Variants of a minibinder against a RES domain protein

The starting design was a 92-residue minibinder of strands and helices. It sat with its first and fourth strands against surface loops of its target, a RES domain-containing protein from the Bacteroidota/Chlorobiota group. All structures and outcomes here were computed by a model, and none was checked experimentally.

Target sequence: MFVYRISLARWAGALSGSGRPGRWNSAGQYVVYTASSRALSCLEYLVHVGGERAFMRYKLTQIEIPDKCSRQIILPASLPENWHRVQNYHLCQPVGDRWADGLESLILMVPSAIISDEFNIIINPAHPQFSQVKISEIKDFTFDQRL

Starting binder: MRYELIEIDDVVVENKDGEPQMAVELAKNLDTGKYELFPIIFPKGNAKALIGIFKKVIPNGYIVLDTLEEAKEKALEVKEQLKKLYKEYLAQ

Folding the sequences together gives this model.
Amino acid sequence: MFVYRISLARWAGALSGSGRPGRWNSAGQYVVYTASSRALSCLEYLVHVGGERAFMRYKLTQIEIPDKCSRQIILPASLPENWHRVQNYHLCQPVGDRWADGLESLILMVPSAIISDEFNIIINPAHPQFSQVKISEIKDFTFDQRL
Amino acid sequence: MRYELIEIDDVVVENKDGEPQMAVELAKNLDTGKYELFPIIFPKGNAKALIGIFKKVIPNGYIVLDTLEEAKEKALEVKEQLKKLYKEYLAQ
């Protein structure tokens, strides 16, 4: 399967994780966030990253995850009704933390809080199958000026 | 959560081929107005060892600071500590 990530150009050649908390990880869990489409990766970037985007250089990275690699899927129906609200990361973080700590699969497919019928894909770089994840394409990316 | 990335000299260490292994990024949290200093790991090679080094210097996964000046000063301190521990790791 293919997944997508927008990043600053200086980071595009490597899959990076951070210790920063996200909706699906507590602080100190080093996981990689990607989106199921190029359009979703753009929306996810825009809602989180503000400031002067026009002066930054971006890349859009296509990442290939072999279909044989392990995955888990979190369906919206398995979550509390208000899981998607910005103040409710605490409802999702334990799910991602248990998945990551347990090395349960290479990827966790999670519903997007922006487009709930679509998935974001979280990659655990500590999983044994991470060596099978490949960058297949890196392209220059420019946000539309109206964004 | 919304944030603005702040440009700093963020690469801490590279491997012998010039590839980044550890970086520290700085962001302004636009919801709180606070500054967040957080590690970036490039898991080519031994991800467990690099995470272990970060946990010694940044045990809570990131650092929150009130002002940009404090954040930049902390970033320099953290980078120096990470460089020292990475050199010790390579010498093993």
């Amino acid at each position: 399967m293919f997944v997508y990530r927008i990043s600053l150009a200086r980071w595009a050649g490597a899959l990076s994780g951070s210790g920063r908390p996200g909706r699906w990880n507590s602080a100190g869990q080093y996981v990689v966030y990607t989106a199921s489409s190029r359009a979703l990766s753009c929306l996810e970037y825009l809602v989180h990253v503000g400031g002067e985007r026009a002066f930054m250089r971006y890349k859009l990275t296509q990442i290939e995850i072999p279909d044989k690699c392990s995955r888990q899927i979190i369906l919206p129906a398995s979550l509390p009704e208000n899981w998607h609200r910005v103040q409710n990361y605490h409802l999702c973080q334990p799910v991602g933390d248990r998945w990551a700590d347990g090395l349960e699969s290479l990827i966790l497919m999670v519903p997007s809080a922006i487009i709930s019928d679509e998935f974001n894909i979280i990659i655990n770089p500590a999983h044994p199958q991470f060596s099978q994840v490949k960058i297949s394409e890196i392209k220059d990316f420019t946000f539309d000026q109206r964004l | 959560m919304r944030y603005e990335l702040i440009e700093i000299d963020d690469v801490v260490v590279e491997n012998k081929d010039g590839e980044p292994q550890m970086a520290v990024e700085l962001a302004k949290n636009l919801d709180t107005g606070k500054y967040e200093l957080f590690p970036i790991i490039f898991p080519k090679g031994n991800a467990k060892a690099l995470i272990g080094i970060f946990k010694k210097v940044i045990p809570n996964g990131y650092i929150v600071l009130d002002t940009l000046e404090e954040a930049k000063e902390k970033a320099l301190e953290v980078k120096e500590q990470l460089k020292k521990l990475y050199k010790e790791y390579l010498a093993q």

In the first strand, binder Y3 made backbone hydrogen bonds with target H48 and G50. In the fourth, binder P39 and I41 bonded likewise with target G19 and G17. Binder P39, I41, I51 and F54 gathered around target Y30, while several others, including A23 and F42, met target W11. Each mutant was made from the best design so far, the template, and compared with it.

The first mutation was E to Q at position 4, where the binder's glutamate lay against target G50 and G51. Predicted affinity was about the same, so the template stayed. The glutamine touched only G51, and the negative charge apparently mattered little.

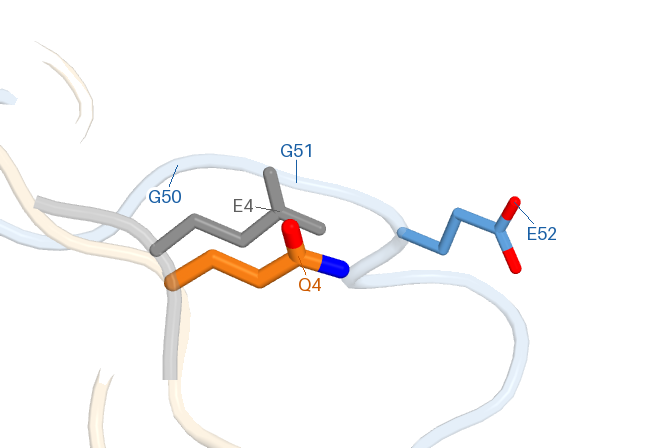
E to Q at position 4, with the old side chain in gray, the new one in orange and target G50, G51 and E52 in blue. Throughout, dashed lines are the polar contacts of just the one model drawn; the description keeps to bonds found in a majority of the models.

Next came D to E at position 10, a binder loop residue that formed a salt bridge with target R10 and touched W11. This left predicted affinity essentially unchanged. The longer glutamate only grazed R10, while binder E25 settled against W11.

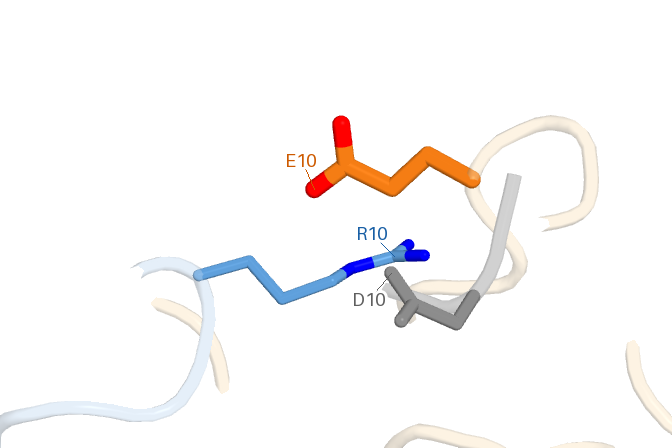
D to E at position 10 near target R10, with the old binder overlaid on the new pose.

The mutation D to N at position 10 removed the charge behind that same salt bridge. Again, predicted affinity held level. The asparagine had no lasting contact with the target, and binder E25 again met W11. Together, these mutants suggested that the bridge was dispensable, and neither was kept.

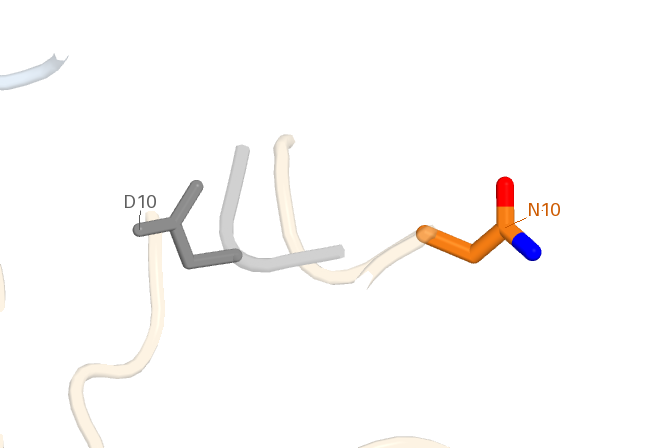
D to N at position 10, with the old binder overlaid on the new pose.

In the binder's second helix, L to A at position 85 shortened a residue with no steady hold on the target. There was no real shift in predicted affinity, and the template remained. The alanine was equally uninvolved, as expected away from the interface.

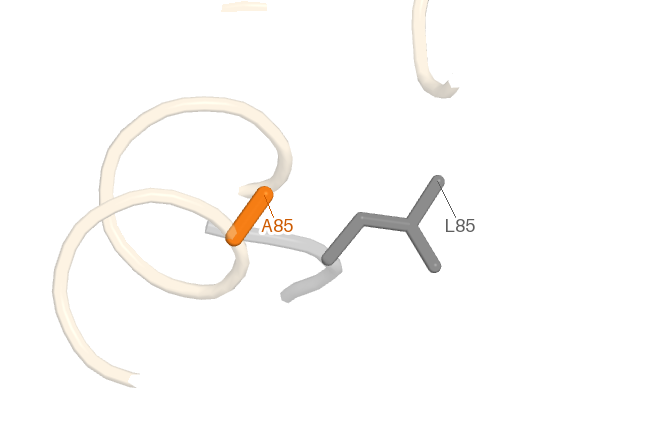
L to A at position 85 of the binder.

In the fourth strand, P to N at position 39 replaced the proline that bonded to target G19 and rested on G19 and Y30. Predicted affinity was higher, and this mutant became the template. The asparagine kept the backbone bond and the Y30 contact. Binder I40 now reached target W11, while binder E25 lost its hydrogen bond there. Proline restricts the backbone and lacks an amide hydrogen, so its removal may have let the strand settle better.

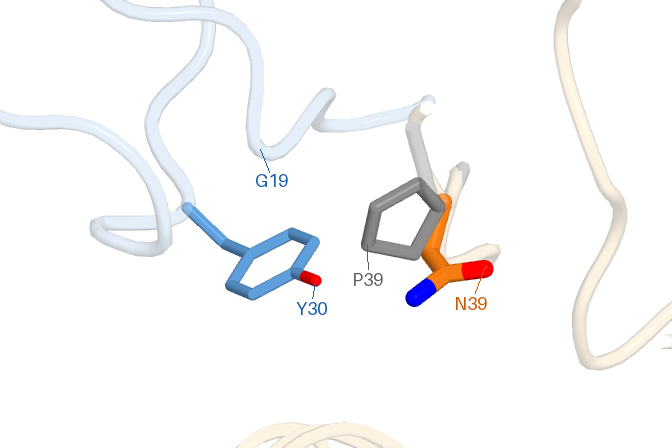
P to N at position 39, with target G19 and Y30.

The mutation P to K at position 20 changed a binder loop proline that had no consistent partner on the target. The mutant roughly matched the template in predicted affinity and was not carried forward. The lysine reached target W11 and binder E25 regained its hydrogen bond there, but these added contacts brought no evident benefit.

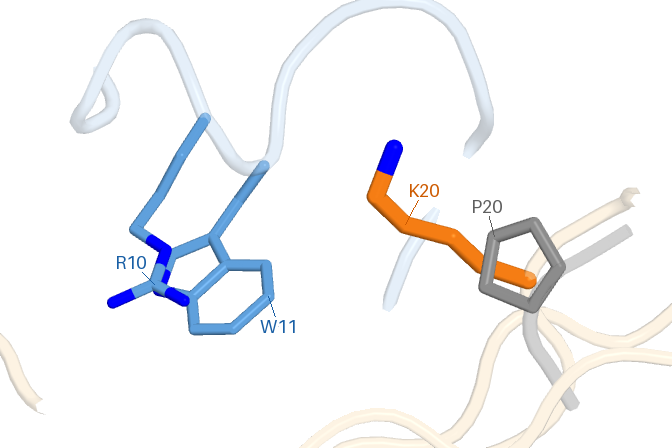
P to K at position 20, with target R10 and W11.

Then came I to Y at position 41, where the binder's isoleucine bonded to the backbone of target G17 and nestled against G17 and Y30. Predicted affinity came out lower, so isoleucine stayed. The tyrosine preserved the bond and touched target Y30 and P125, but binder I40 left W11. The larger, more polar ring probably fitted this space less well.

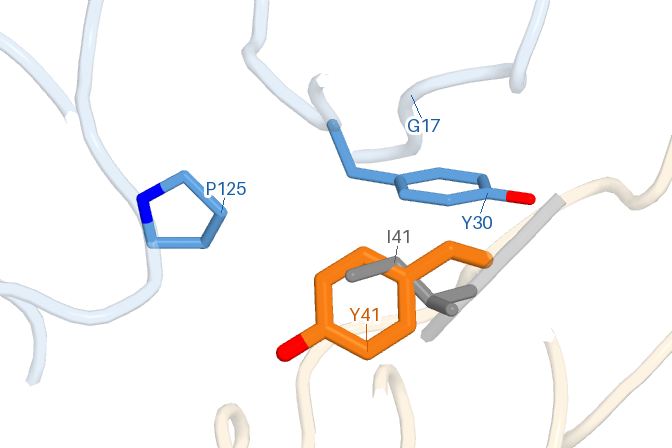
I to Y at position 41, among target G17, Y30 and P125.

With E to R at position 7, the charge was reversed on a binder loop residue lying against target R10 and M56. The result was lower predicted affinity, and the mutation was dropped. The arginine instead touched target F55 and hydrogen bonded to its backbone, while binder A47 lost target A126. Repulsion from the positive R10 was a plausible cause.

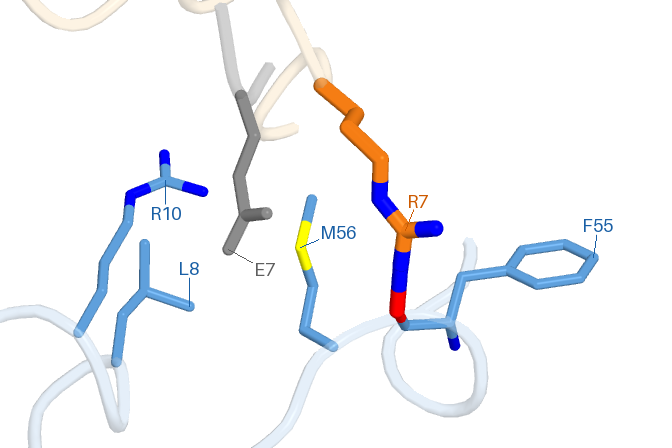
E to R at position 7, with target L8, R10, F55 and M56.

The mutation I to E at position 41 returned to the isoleucine beside target G17 and Y30. Predicted affinity was far lower, and the template stood. The glutamate retained the backbone bond and the Y30 contact, but binder L5, I40 and A47 lost target V49, W11 and A126, respectively, despite gains elsewhere. Taking a carboxylate out of water and into a nonpolar cluster was probably costly.

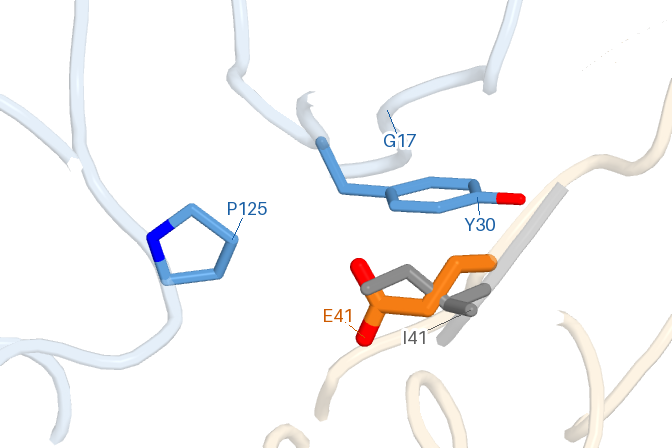
I to E at position 41, among target G17, Y30 and P125.

Next door, F to W at position 42 enlarged a binder ring that leaned on target W11 and S16. This mutant had lower predicted affinity and was set aside. The tryptophan still met W11 but traded S16 for A14, suggesting that the bigger ring could not sit as phenylalanine had.

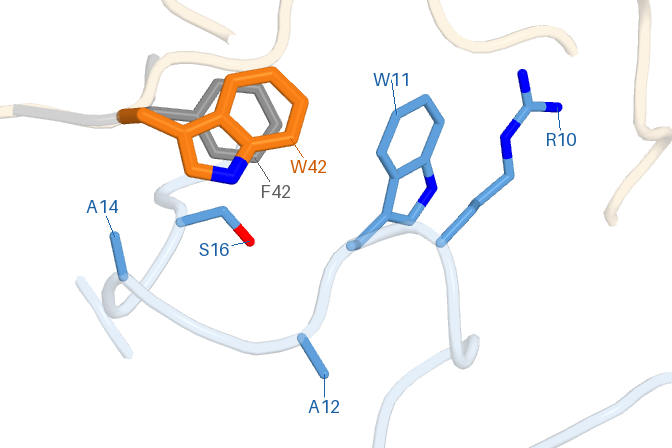
F to W at position 42, with target R10, W11, A12, A14 and S16.

In the binder's first helix, A to S at position 47 added a hydroxyl to a residue tucked against target P125 and A126. Far lower predicted affinity followed, and alanine was retained. The serine only brushed those residues, while binder I40 came off target W11 and binder I41 lost its packing against G17. The spot seemed to need a snug nonpolar fit.

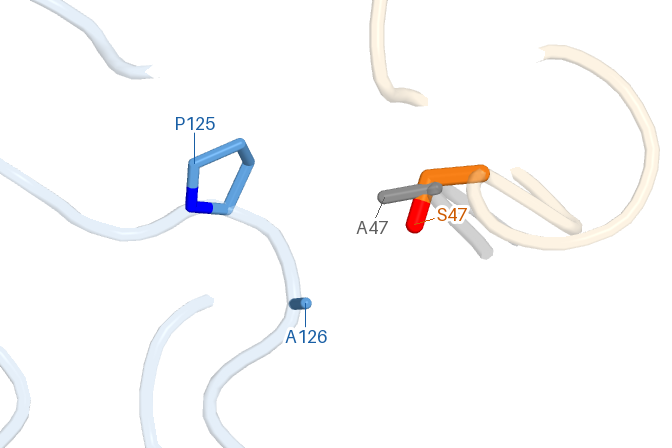
A to S at position 47, facing target P125 and A126.

The mutation Y to V at position 62 trimmed a binder loop residue that touched target A27. It gave higher predicted affinity and joined N39 in the template. The valine still touched A27, and binder M1 now met target P21 and Y89, with a backbone hydrogen bond to Y89. Binder Y3 and L5 gave up some packing. Removing the ring may have allowed the binder to seat itself differently.

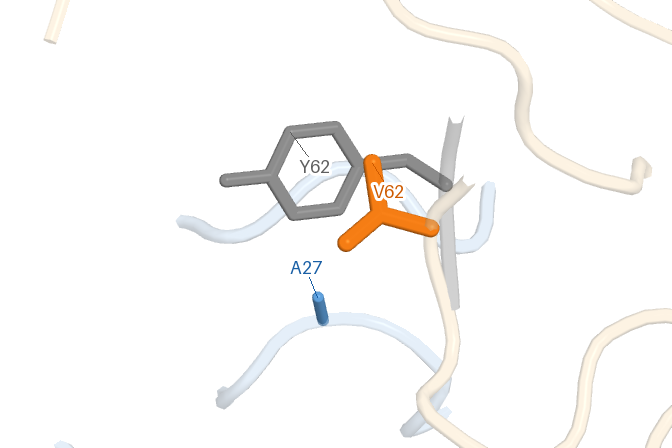
Y to V at position 62, beside target A27.

On this template, I to T at position 40 altered a binder strand residue resting on target S18. Predicted affinity was lower, so the mutation was not kept. The threonine only skimmed target S16, G17 and S18, and binder L5 and E25 no longer lay against R20. The smaller, polar side chain presumably covered this loop less well.

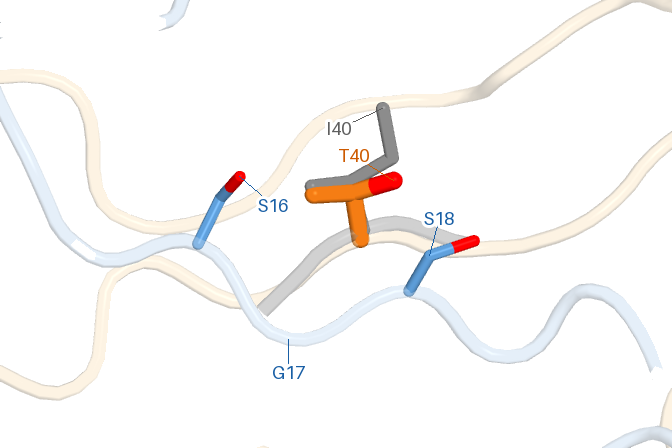
I to T at position 40, along target S16, G17 and S18.

In the first strand, Y to I at position 3 replaced a binder residue that lay on target R20 and P21 and bonded to H48 and G50. The mutant fell below the template in predicted affinity and was dropped. The backbone bonds survived, but the isoleucine touched target V49 instead, and binder M1 and R2 lost hydrogen bonds to Y89 and V47. The tyrosine may have helped position this whole end of the binder.

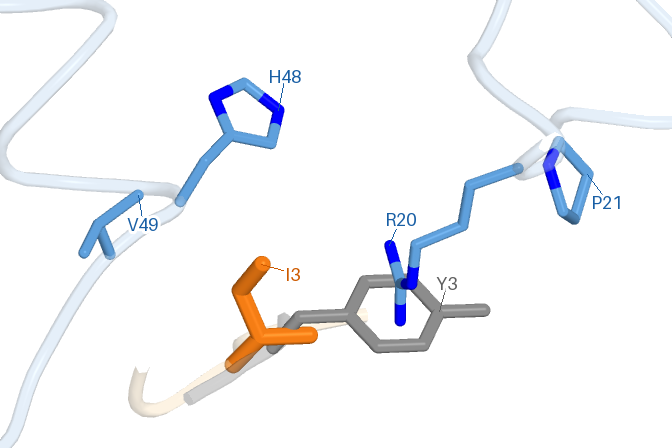
Y to I at position 3, with target R20, P21, H48 and V49.

The mutation I to E at position 41 was then made on the template carrying V62, where the isoleucine still met target G17 and Y30. Predicted affinity was lower, though less drastically than before. The glutamate kept the backbone bond and Y30, while binder Y3 lost target P21 and binder A47 lost A126. Charge again seemed unwelcome, and isoleucine stayed.

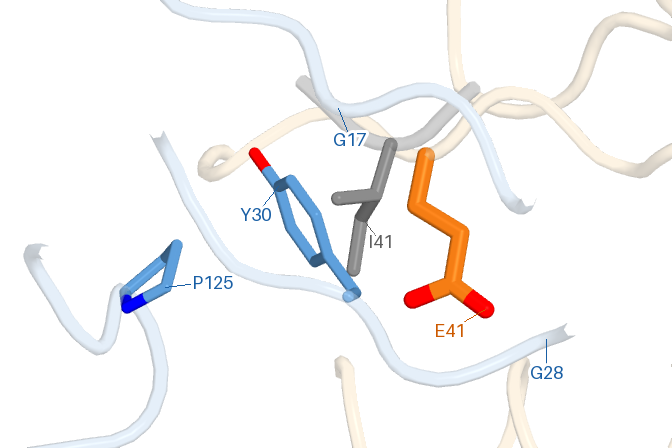
I to E at position 41, with target G17, G28, Y30 and P125.

With F to H at position 42, a smaller, polar ring replaced the one touching target W11, A14 and S16. That lowered predicted affinity, leaving the template as it was. The histidine reached the same residues, although binder L5 and E25 lost packing on target R20, and binder A47 on A126. Taken with the tryptophan mutant, this suggested that both the size and the nonpolar face of phenylalanine mattered.

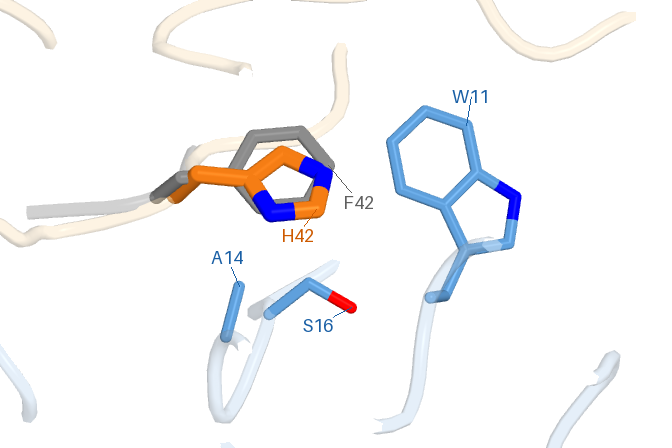
F to H at position 42, with target W11, A14 and S16.

Back in the first helix, F to A at position 54 removed a binder ring that pressed on target Y30. Predicted affinity was higher, making this the new template. The alanine still touched Y30. Elsewhere, binder L5 met target L8, and binder E7 and the I8 backbone engaged target R10, while some contacts went, including the salt bridge from binder D10. The ring may have crowded Y30 and hindered a better overall fit.

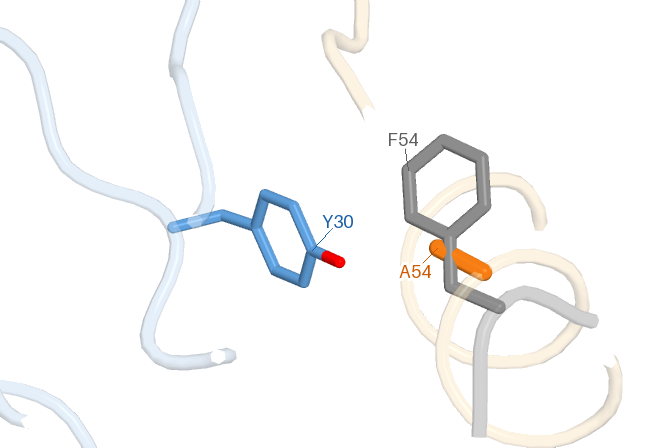
F to A at position 54, against target Y30.

The mutation E to Q at position 7 neutralized the binder glutamate, which now formed a salt bridge with target R10 and touched M56. Predicted affinity hardly moved, and glutamate was retained. The glutamine kept only the M56 contact. Set beside the arginine mutant, this implied that losing the negative charge was tolerable, whereas a long positive side chain was not.

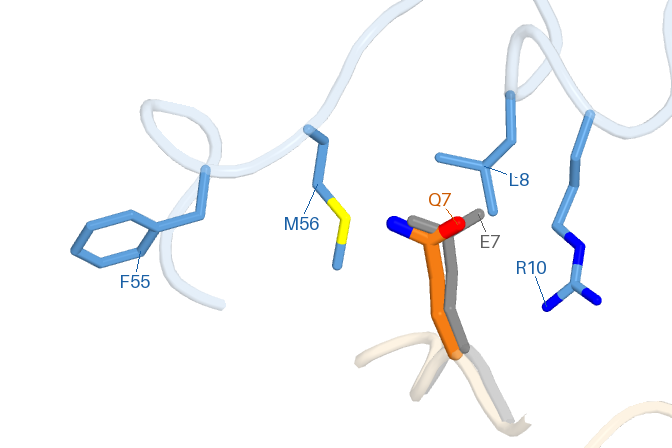
E to Q at position 7, with target L8, R10, F55 and M56.

With I to V at position 51, a binder helix residue lying on target Y30 became one carbon smaller. The two designs were about equal in predicted affinity, so the template stayed. The valine still reached Y30, apparently well enough.

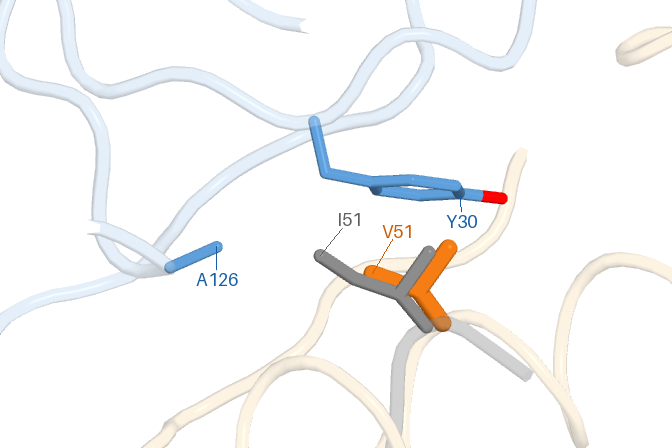
I to V at position 51, with target Y30 and A126.

The best design overall carried P to N at position 39, Y to V at position 62 and F to A at position 54. Its predicted affinity was far higher than that of the starting design, and its interface was modelled with confidence.

Final binder: MRYELIEIDDVVVENKDGEPQMAVELAKNLDTGKYELFNIIFPKGNAKALIGIAKKVIPNGVIVLDTLEEAKEKALEVKEQLKKLYKEYLAQ

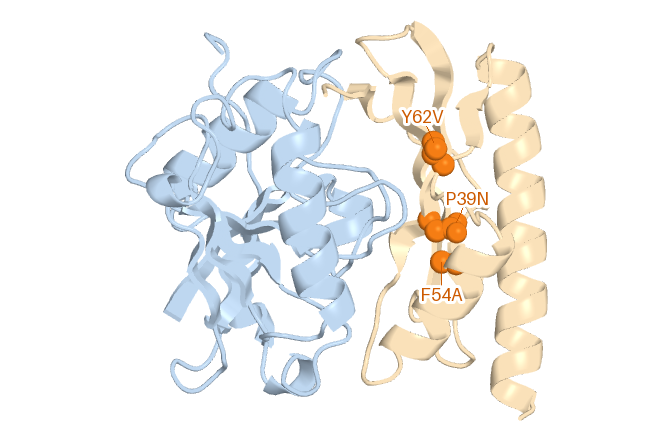
The final complex, with the target in pale blue, the binder in pale orange and the side chains that differ from the start as orange spheres.

For this target, the predictions favored a binder held by backbone hydrogen bonds, from position 3 to target H48 and G50 and from positions 39 and 41 to target G19 and G17. On that frame, they preferred tyrosine at 3 against target R20, asparagine over proline at 39, isoleucines at 40 and 41, phenylalanine at 42 against target W11, and alanine at 47 against target P125 and A126. Near target A27 and Y30 they favored smaller side chains, with valine at 62 and alanine at 54 outranking aromatic rings.

Binder positions 4, 10, 20, 51 and 85 tolerated the mutations tried, and position 7 accepted glutamine. The predictions argued against arginine at 7, isoleucine at 3, tyrosine or glutamate at 41, a larger or more polar ring at 42, and small polar side chains at 40 and 47.